The target is a HicA family toxin of a type II toxin-antitoxin system, from Bacteroidaceae.

Target sequence: MILIFVSLRRGSSVLHNFFVKLLKRKEAGVKYNELERLLKKAGCKLVDDGGRHPTWFSPKTGKHFQTSHHKSEEVKPGTLKSIKRDAGID

Starting antibody Fv, with heavy (H:) and light (L:) chains each numbered sequentially: VH: QVQLVESGGGLIQPGGSLRLSCAVSGFTFSKKAMTWVRQAPGKGLEWVSVIYLGGDADYADSVVGRFTISRDNSKNTLYLQMNSLRAEDTAVYYCASVSFTPDKPGAMEYWGQGTLVTVSS VL: DIQMTQSPSTLSASVGDRVTITCRASQSIGNPLAWYQQKPGKAPKLLIYDASKLQSGVPSRFSGSGSGTEFTLTISSLQPDDFATYYCQQFSSSLSFTFGQGTKVDIK

Structure prediction before any mutation:
Amino acid sequence: MILIFVSLRRGSSVLHNFFVKLLKRKEAGVKYNELERLLKKAGCKLVDDGGRHPTWFSPKTGKHFQTSHHKSEEVKPGTLKSIKRDAGID
Amino acid sequence: QVQLVESGGGLIQPGGSLRLSCAVSGFTFSKKAMTWVRQAPGKGLEWVSVIYLGGDADYADSVVGRFTISRDNSKNTLYLQMNSLRAEDTAVYYCASVSFTPDKPGAMEYWGQGTLVTVSS
Amino acid sequence: DIQMTQSPSTLSASVGDRVTITCRASQSIGNPLAWYQQKPGKAPKLLIYDASKLQSGVPSRFSGSGSGTEFTLTISSLQPDDFATYYCQQFSSSLSFTFGQGTKVDIK
Repeated sequence: MILIFVSLRRGSSVLHNFFVKLLKRKEAGVKYNELERLLKKAGCKLVDDGGRHPTWFSPKTGKHFQTSHHKSEEVKPGTLKSIKRDAGID
Repeated sequence: QVQLVESGGGLIQPGGSLRLSCAVSGFTFSKKAMTWVRQAPGKGLEWVSVIYLGGDADYADSVVGRFTISRDNSKNTLYLQMNSLRAEDTAVYYCASVSFTPDKPGAMEYWGQGTLVTVSS
Repeated sequence: DIQMTQSPSTLSASVGDRVTITCRASQSIGNPLAWYQQKPGKAPKLLIYDASKLQSGVPSRFSGSGSGTEFTLTISSLQPDDFATYYCQQFSSSLSFTFGQGTKVDIK
């Protein structure tokens, strides 16, 4: 029932928000591309991509933190917890 | 050699529009955040806008809704579309690159020499 | 918004003087504070980043210090090339960049 009414605009933005909520609750099994979607939705900004690691900024916490150029790799659980804390989404 | 060159400034009447350009060479443009900073004659520096790598942008309150920052990574060019111009928008407009590395958070590292915009009847 | 207030607004000094310029934030900020030098008709030049780190190519007579709400730029022995206007700049969690109003250093 709820999923039927979730898609008012080409089906993407409301379903995207639902997947973002699910990803926020995960503590493992998150790939870097999924994490970066979560970061963008949470208001974090990608501020540098010319170094060894992509650099993000969180306006909620005022912190900079790194992700990975290896977008399909699973984020290690400890790293995921640390990034969520620095991003302000834990 | 890093080079930033602004263009598109000039004299415009209030209510008019201008588009500024900033041509960049000497670093990988697509991997840096970029900013516009302006300076009214005889006055201090005022931040105008920033554009991040993903295309997100932020604006100073004095210009939000009237100015639009954009970038074309294939041309290594930063733009500022200025609409509904007012006399208080009269300034030299500088483009600059912004470093956000952990050791240089938010520093405006490389600057152009500026382009003058005069808004006057 | 975070307001940045520099003091003094102007100062007169002689070659060889020690010069100190203060920048105060209206609320506590982290350390992403930068200092710029600007000469008439020229673009600003980055001197100090992250409150205390010297940009490459900047003479060692320039130094920065401070944290929280109060930051200083010091020129240990003023040289003729140092007569200019100096600006502090912060970047904060409000996603804004704010400059101080500037400090003009004139020859005495």

All structures and effects described here are computed by a prediction model, not measured, and real binding may differ.

Compare the starting design with a candidate that changes H:lysine 31 to tyrosine, H:lysine 32 to arginine and H:phenylalanine 100 to threonine: which binds more tightly?

Prediction: The starting design does, and it remains the running best. These positions lie in CDR-H1 and CDR-H3, but neither design is placed reliably on the target, so contacts cannot explain the difference.

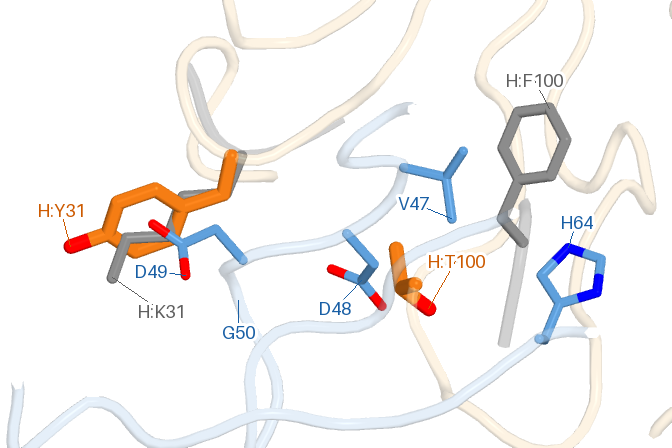
H:Lys31 to Tyr and H:Phe100 to Thr near target Val47, Asp48, Asp49 and His64, with old side chains gray, new ones orange and target residues blue. Here and below, any dashes link polar atoms that lie close in one sampled model; some don't hold up in repeat predictions, and the text doesn't count them.

Changing only H:phenylalanine 100 to glutamine would impair recognition of the target. True?

Prediction: True. A polar amide replaces the aromatic ring, and the binding mode stays uncertain. Position 100 may prefer a hydrophobic side chain.

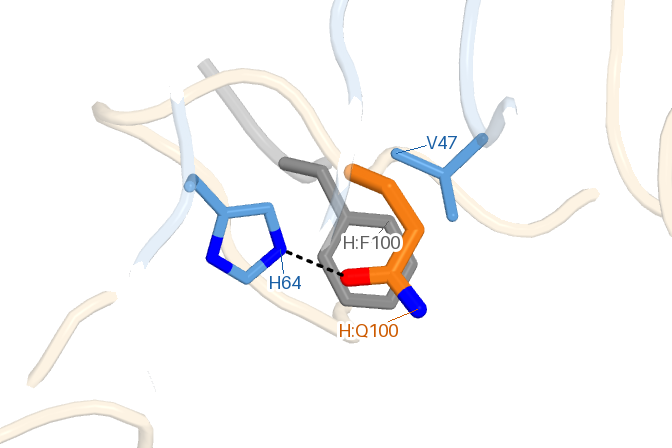
H:Phe100 to Gln, with target Val47 and His64.

Would changing H:leucine 53 to valine, H:phenylalanine 100 to leucine and L:leucine 95 to isoleucine be a step backward?

Prediction: No, a step forward, and all three mutations enter the running best. A well-defined pose now appears. In CDR-H2, H:Val53 lies against target Leu46 and Asp49 and makes a backbone-to-backbone hydrogen bond with that leucine. H:Leu100 rests on target Val47 while its backbone hydrogen-bonds to target His64. In CDR-L3, L:Ile95 meets target Phe57 and Pro59. Aliphatic side chains plausibly suit these largely nonpolar partners, though no single mutation can take the credit.

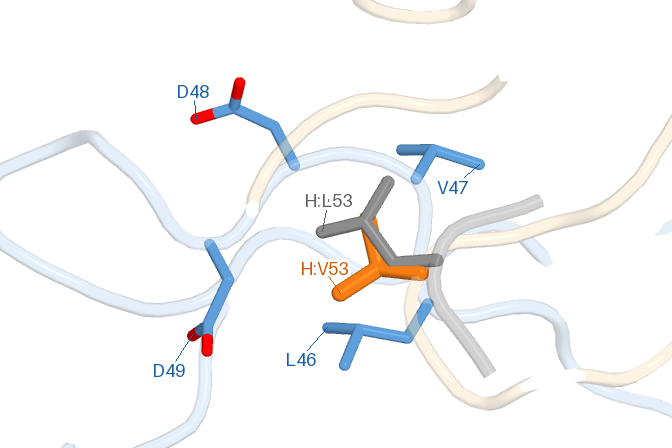
H:Leu53 to Val, with target Leu46, Val47, Asp48 and Asp49.

How would binding shift on changing H:tyrosine 52 to tryptophan?

Prediction: It would likely weaken sharply. H:Tyr52 in CDR-H2 lies against Lys45 and Val47 on a target strand, whereas with tryptophan the model finds no dependable pose. The site may be particular about tyrosine's shape and hydroxyl.

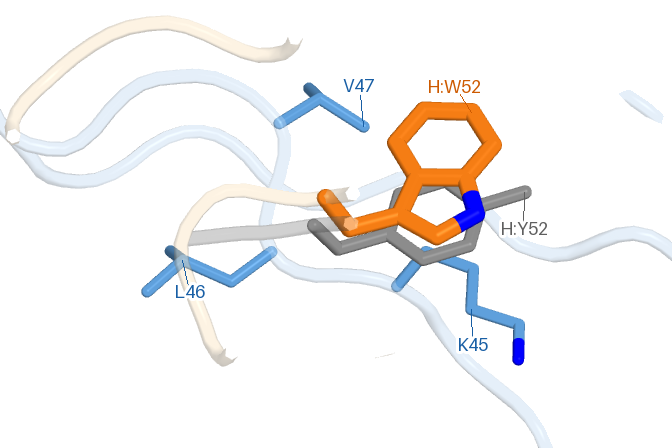
H:Tyr52 to Trp, with target Lys45, Leu46 and Val47.

Would you expect changing H:leucine 100 to valine to help engage the target?

Prediction: No, it should hinder engagement severely. Leucine touches target Val47 and holds a backbone bond to target His64; valine leaves the pose unresolved. Being shorter and branched nearer the backbone, it may fail to fill the same space.

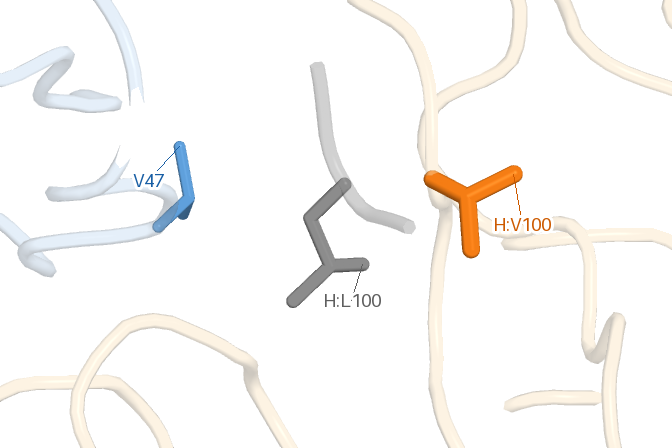
H:Leu100 to Val, overlaid on the earlier pose with target Val47.

Which binds more tightly, the running best or a candidate changing H:tyrosine 52 to phenylalanine, H:leucine 100 to phenylalanine and L:isoleucine 95 to leucine?

Prediction: The running best, by a wide margin. The candidate has no reliable pose. It removes the hydroxyl from the ring beside target Lys45 and restores two starting residues, at the positions facing target Val47 and Phe57. Their separate costs are unknown.

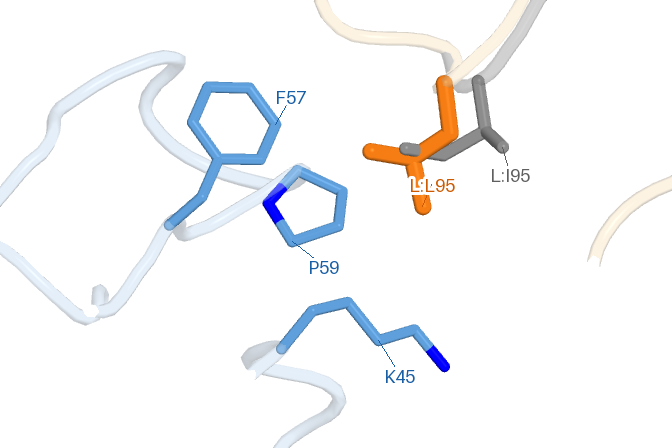
L:Ile95 to Leu, with target Lys45, Phe57 and Pro59.

Changing H:tyrosine 52 to asparagine, H:leucine 100 to tyrosine and L:serine 93 to isoleucine would impair recognition. True?

Prediction: True, and badly. Both heavy-chain contacts with target Val47 are altered, as is L:Ser93, which sits against target Phe57 from CDR-L3. The pose becomes uncertain, and any of the three could be responsible.

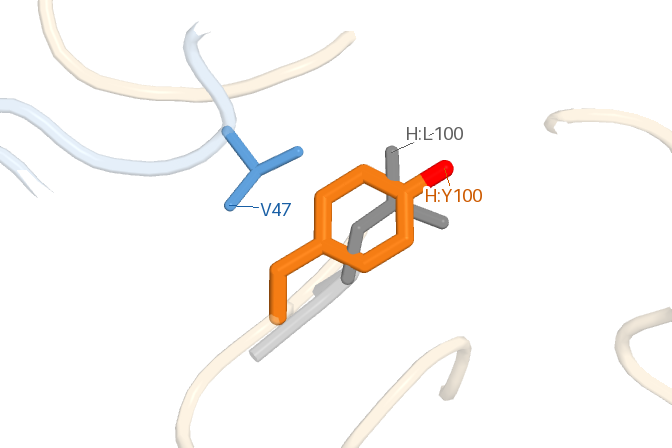
H:Leu100 to Tyr, overlaid on the earlier pose with target Val47.

Would changing H:tyrosine 52 to methionine, H:valine 53 to aspartate and L:isoleucine 95 to leucine be a step backward?

Prediction: Yes, binding worsens greatly, with no trustworthy pose. Aspartate would put a negative charge where valine meets target Leu46 and the acidic Asp49. That could be costly, but the ring beside target Lys45 and the isoleucine on target Phe57 are gone too.

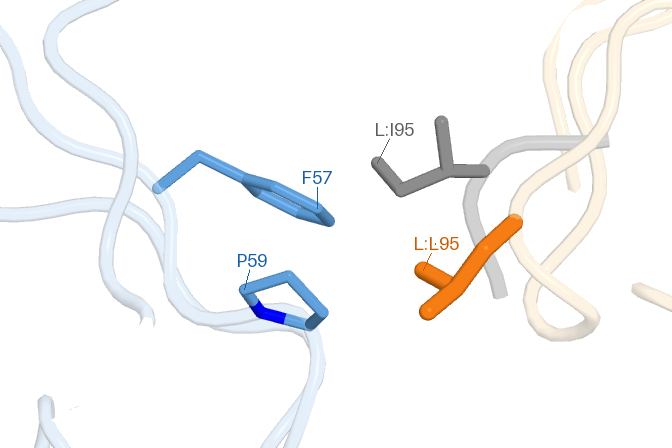
L:Ile95 to Leu, overlaid on the earlier pose with target Phe57 and Pro59.

How would binding shift on changing H:glycine 54 to serine?

Prediction: It would likely weaken. Like glycine, serine at this CDR-H2 position only grazes target Lys40 and Leu46. Nearby, H:Asp56 gains a salt bridge with target Lys45, so the contacts do not explain the decline.

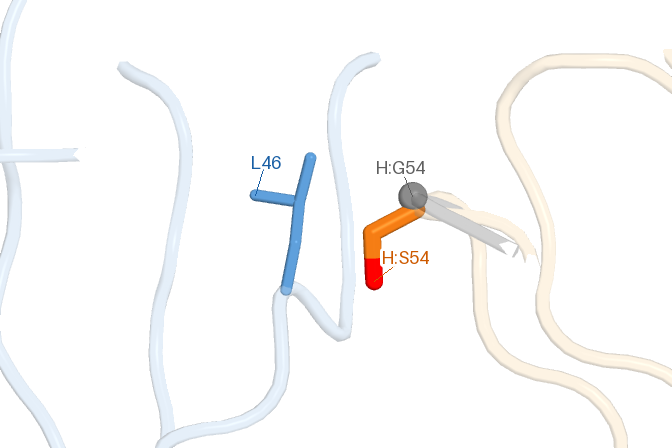
H:Gly54 to Ser, with target Leu46.

Would you expect changing L:isoleucine 95 to serine to help?

Prediction: No, it should greatly hinder engagement. Isoleucine covers the rings of target Phe57 and Pro59, and with serine the pose is no longer well defined. A small polar side chain probably cannot replace that hydrophobic contact.

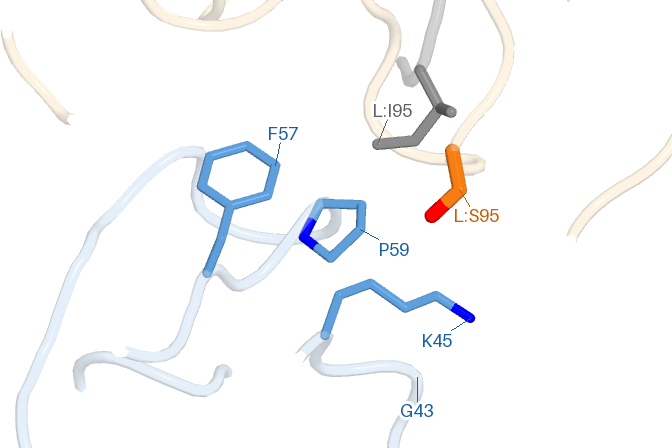
L:Ile95 to Ser, with target Gly43, Lys45, Phe57 and Pro59.

Compare the running best with a candidate changing H:aspartate 56 to glutamine: which binds more tightly?

Prediction: The candidate, which becomes the running best. Aspartate in CDR-H2 merely brushes target Lys40, Cys44 and Lys45. Glutamine hydrogen-bonds to the backbone of target Cys44 and lies along target Lys45. Its extra reach and hydrogen-donating amide seem more useful here than a loosely placed negative charge.

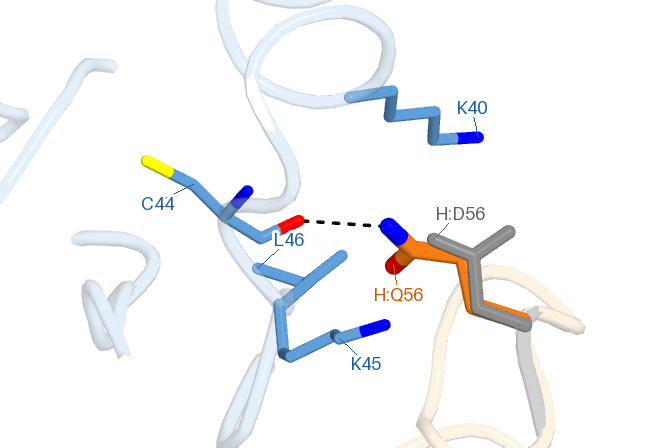
H:Asp56 to Gln, with target Lys40, Cys44, Lys45 and Leu46.

Changing H:aspartate 58 to asparagine would impair recognition. True?

Prediction: True, severely. H:Asp58 in CDR-H2 forms a salt bridge with target Lys45, while neutral asparagine keeps no stable contact. The pose moves, breaking the hydrogen bonds from H:Val53, H:Gln56 and H:Leu100 to target Leu46, Cys44 and His64, respectively. New backbone bonds, H:Lys31 to target Gly50 and H:Gly54 to target Leu46, do not compensate. The charge pair appears to anchor the binder.

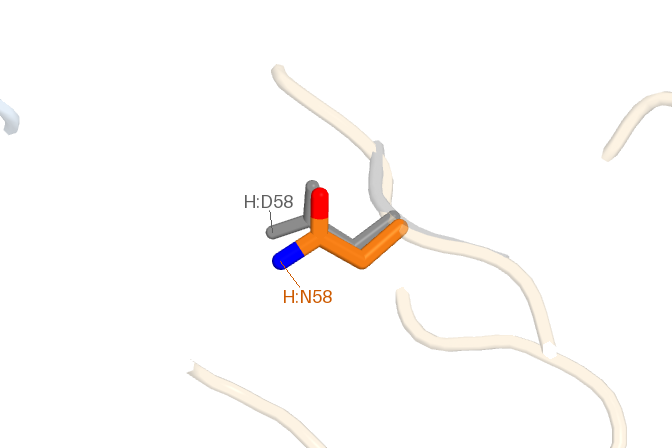
H:Asp58 to Asn, with the earlier binder overlaid on the new pose and no target residue near enough to draw.

Would changing H:glycine 54 to tryptophan be a step backward?

Prediction: Yes, a large one. Glycine hardly reaches target Lys40 and Leu46, whereas tryptophan presses on both and on target Glu36 and Trp56. Added contact alone does not explain a loss; perhaps the rigid double ring is too bulky to sit comfortably.

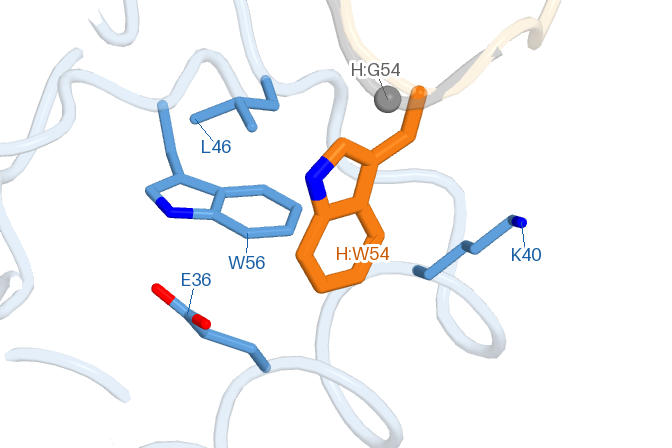
H:Gly54 to Trp, with target Glu36, Lys40, Leu46 and Trp56.

How would binding shift on changing H:lysine 31 to arginine?

Prediction: It would probably not shift, so lysine stays. H:Lys31 touches target Asp49 and Gly50 and shares a backbone hydrogen bond with the aspartate; arginine keeps only the glycine contact. H:Thr101 also leaves target Asp48, but H:Val53 gains target Val47 and L:Ser93 gains target Pro59. These changes may cancel out.

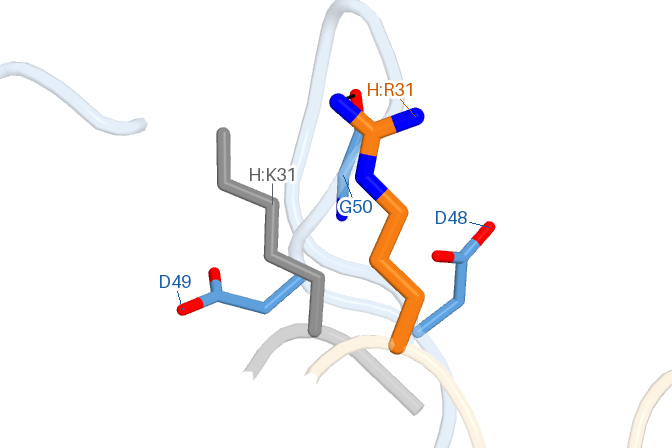
H:Lys31 to Arg, with target Asp48, Asp49 and Gly50.

Would you expect changing H:glycine 54 to arginine to help?

Prediction: No, it should hinder engagement. Unlike glycine, arginine leans firmly on target Leu46 and forms a salt bridge with target Asp49, and H:Val53 gains target Val47. However, the new positive charge sits close to target Lys71, and repulsion may outweigh those gains.

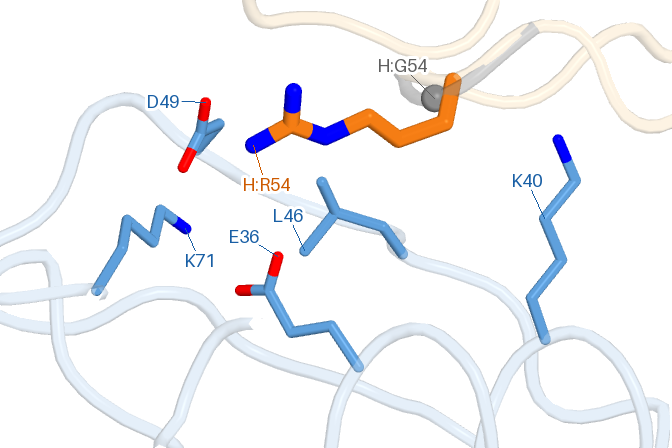
H:Gly54 to Arg, with target Glu36, Lys40, Leu46, Asp49 and Lys71.

Which binds more tightly, the running best or a candidate changing H:lysine 32 to histidine?

Prediction: Neither; they look equivalent, and lysine is kept. Its salt bridge with target Asp48 becomes a hydrogen bond from histidine, suggesting that either kind of polar partnership serves this carboxylate.

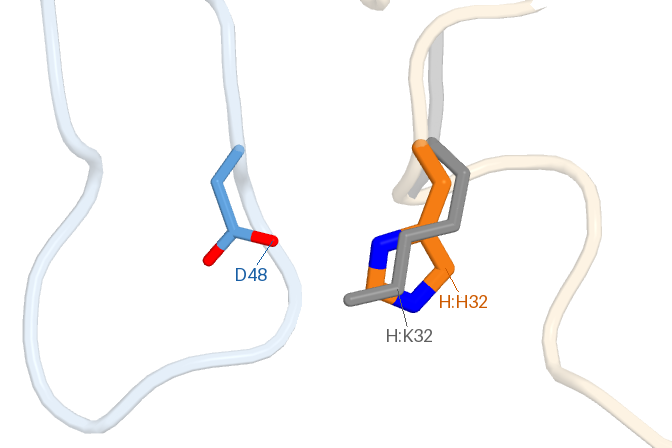
H:Lys32 to His, with target Asp48.

Changing H:glycine 54 to leucine would impair recognition. True?

Prediction: Not true; recognition would improve greatly, and this candidate becomes the running best. Where glycine scarcely made contact, leucine nestles against target Lys40, Leu46 and Trp56. This patch seems to suit a medium-sized nonpolar side chain: serine is too small and polar, tryptophan probably too bulky, and arginine brings a charge.

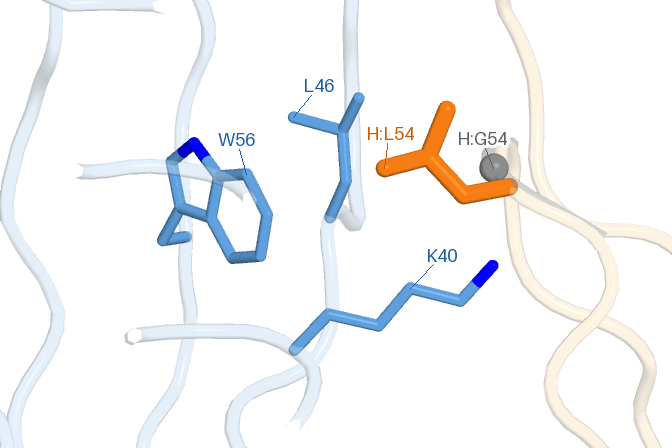
H:Gly54 to Leu, with target Lys40, Leu46 and Trp56.

That candidate is the best overall, with a confidently modelled interface and predicted binding far better than at the start. It carries the mutations to H:Val53, H:Leu54, H:Gln56, H:Leu100 and L:Ile95.

Final sequence: VH: QVQLVESGGGLIQPGGSLRLSCAVSGFTFSKKAMTWVRQAPGKGLEWVSVIYVLGQADYADSVVGRFTISRDNSKNTLYLQMNSLRAEDTAVYYCASVSLTPDKPGAMEYWGQGTLVTVSS VL: DIQMTQSPSTLSASVGDRVTITCRASQSIGNPLAWYQQKPGKAPKLLIYDASKLQSGVPSRFSGSGSGTEFTLTISSLQPDDFATYYCQQFSSSISFTFGQGTKVDIK

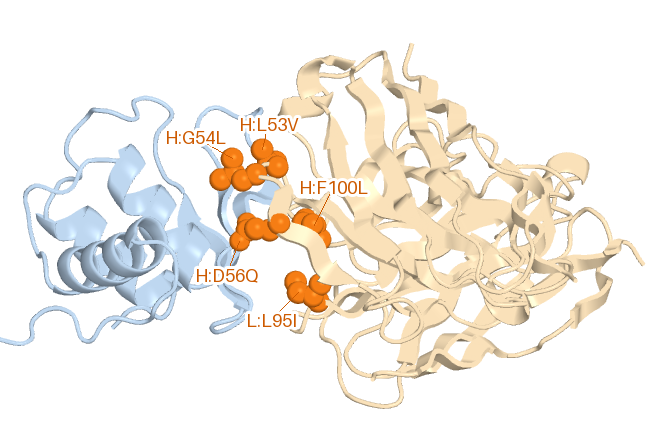
The final complex, with the target pale blue, the binder pale orange and mutated side chains as orange spheres.

So what does this target want from a binder? The predictions favor CDR-H2 lying along the target strand from Lys45 to Asp48. H:Tyr52 rests on target Lys45 and Val47, H:Val53 pairs its backbone with target Leu46, and H:Leu54 fills the patch by target Trp56. Around them, the model prefers an amide at H:56 to reach the backbone of target Cys44, and a negative charge at H:58 for target Lys45.

Beyond that loop, it favors leucine at H:100 on target Val47 and isoleucine at L:95 on target Phe57 and Pro59. CDR-H1 looks more tolerant, accepting lysine or arginine at H:31 and lysine or histidine at H:32.

The predictions argue against tryptophan at H:52, serine, tryptophan or arginine at H:54, neutralizing H:Asp58, and shrinking H:Leu100 or L:Ile95. At these positions, a well-matched side chain appears to matter more than simply touching more of the target.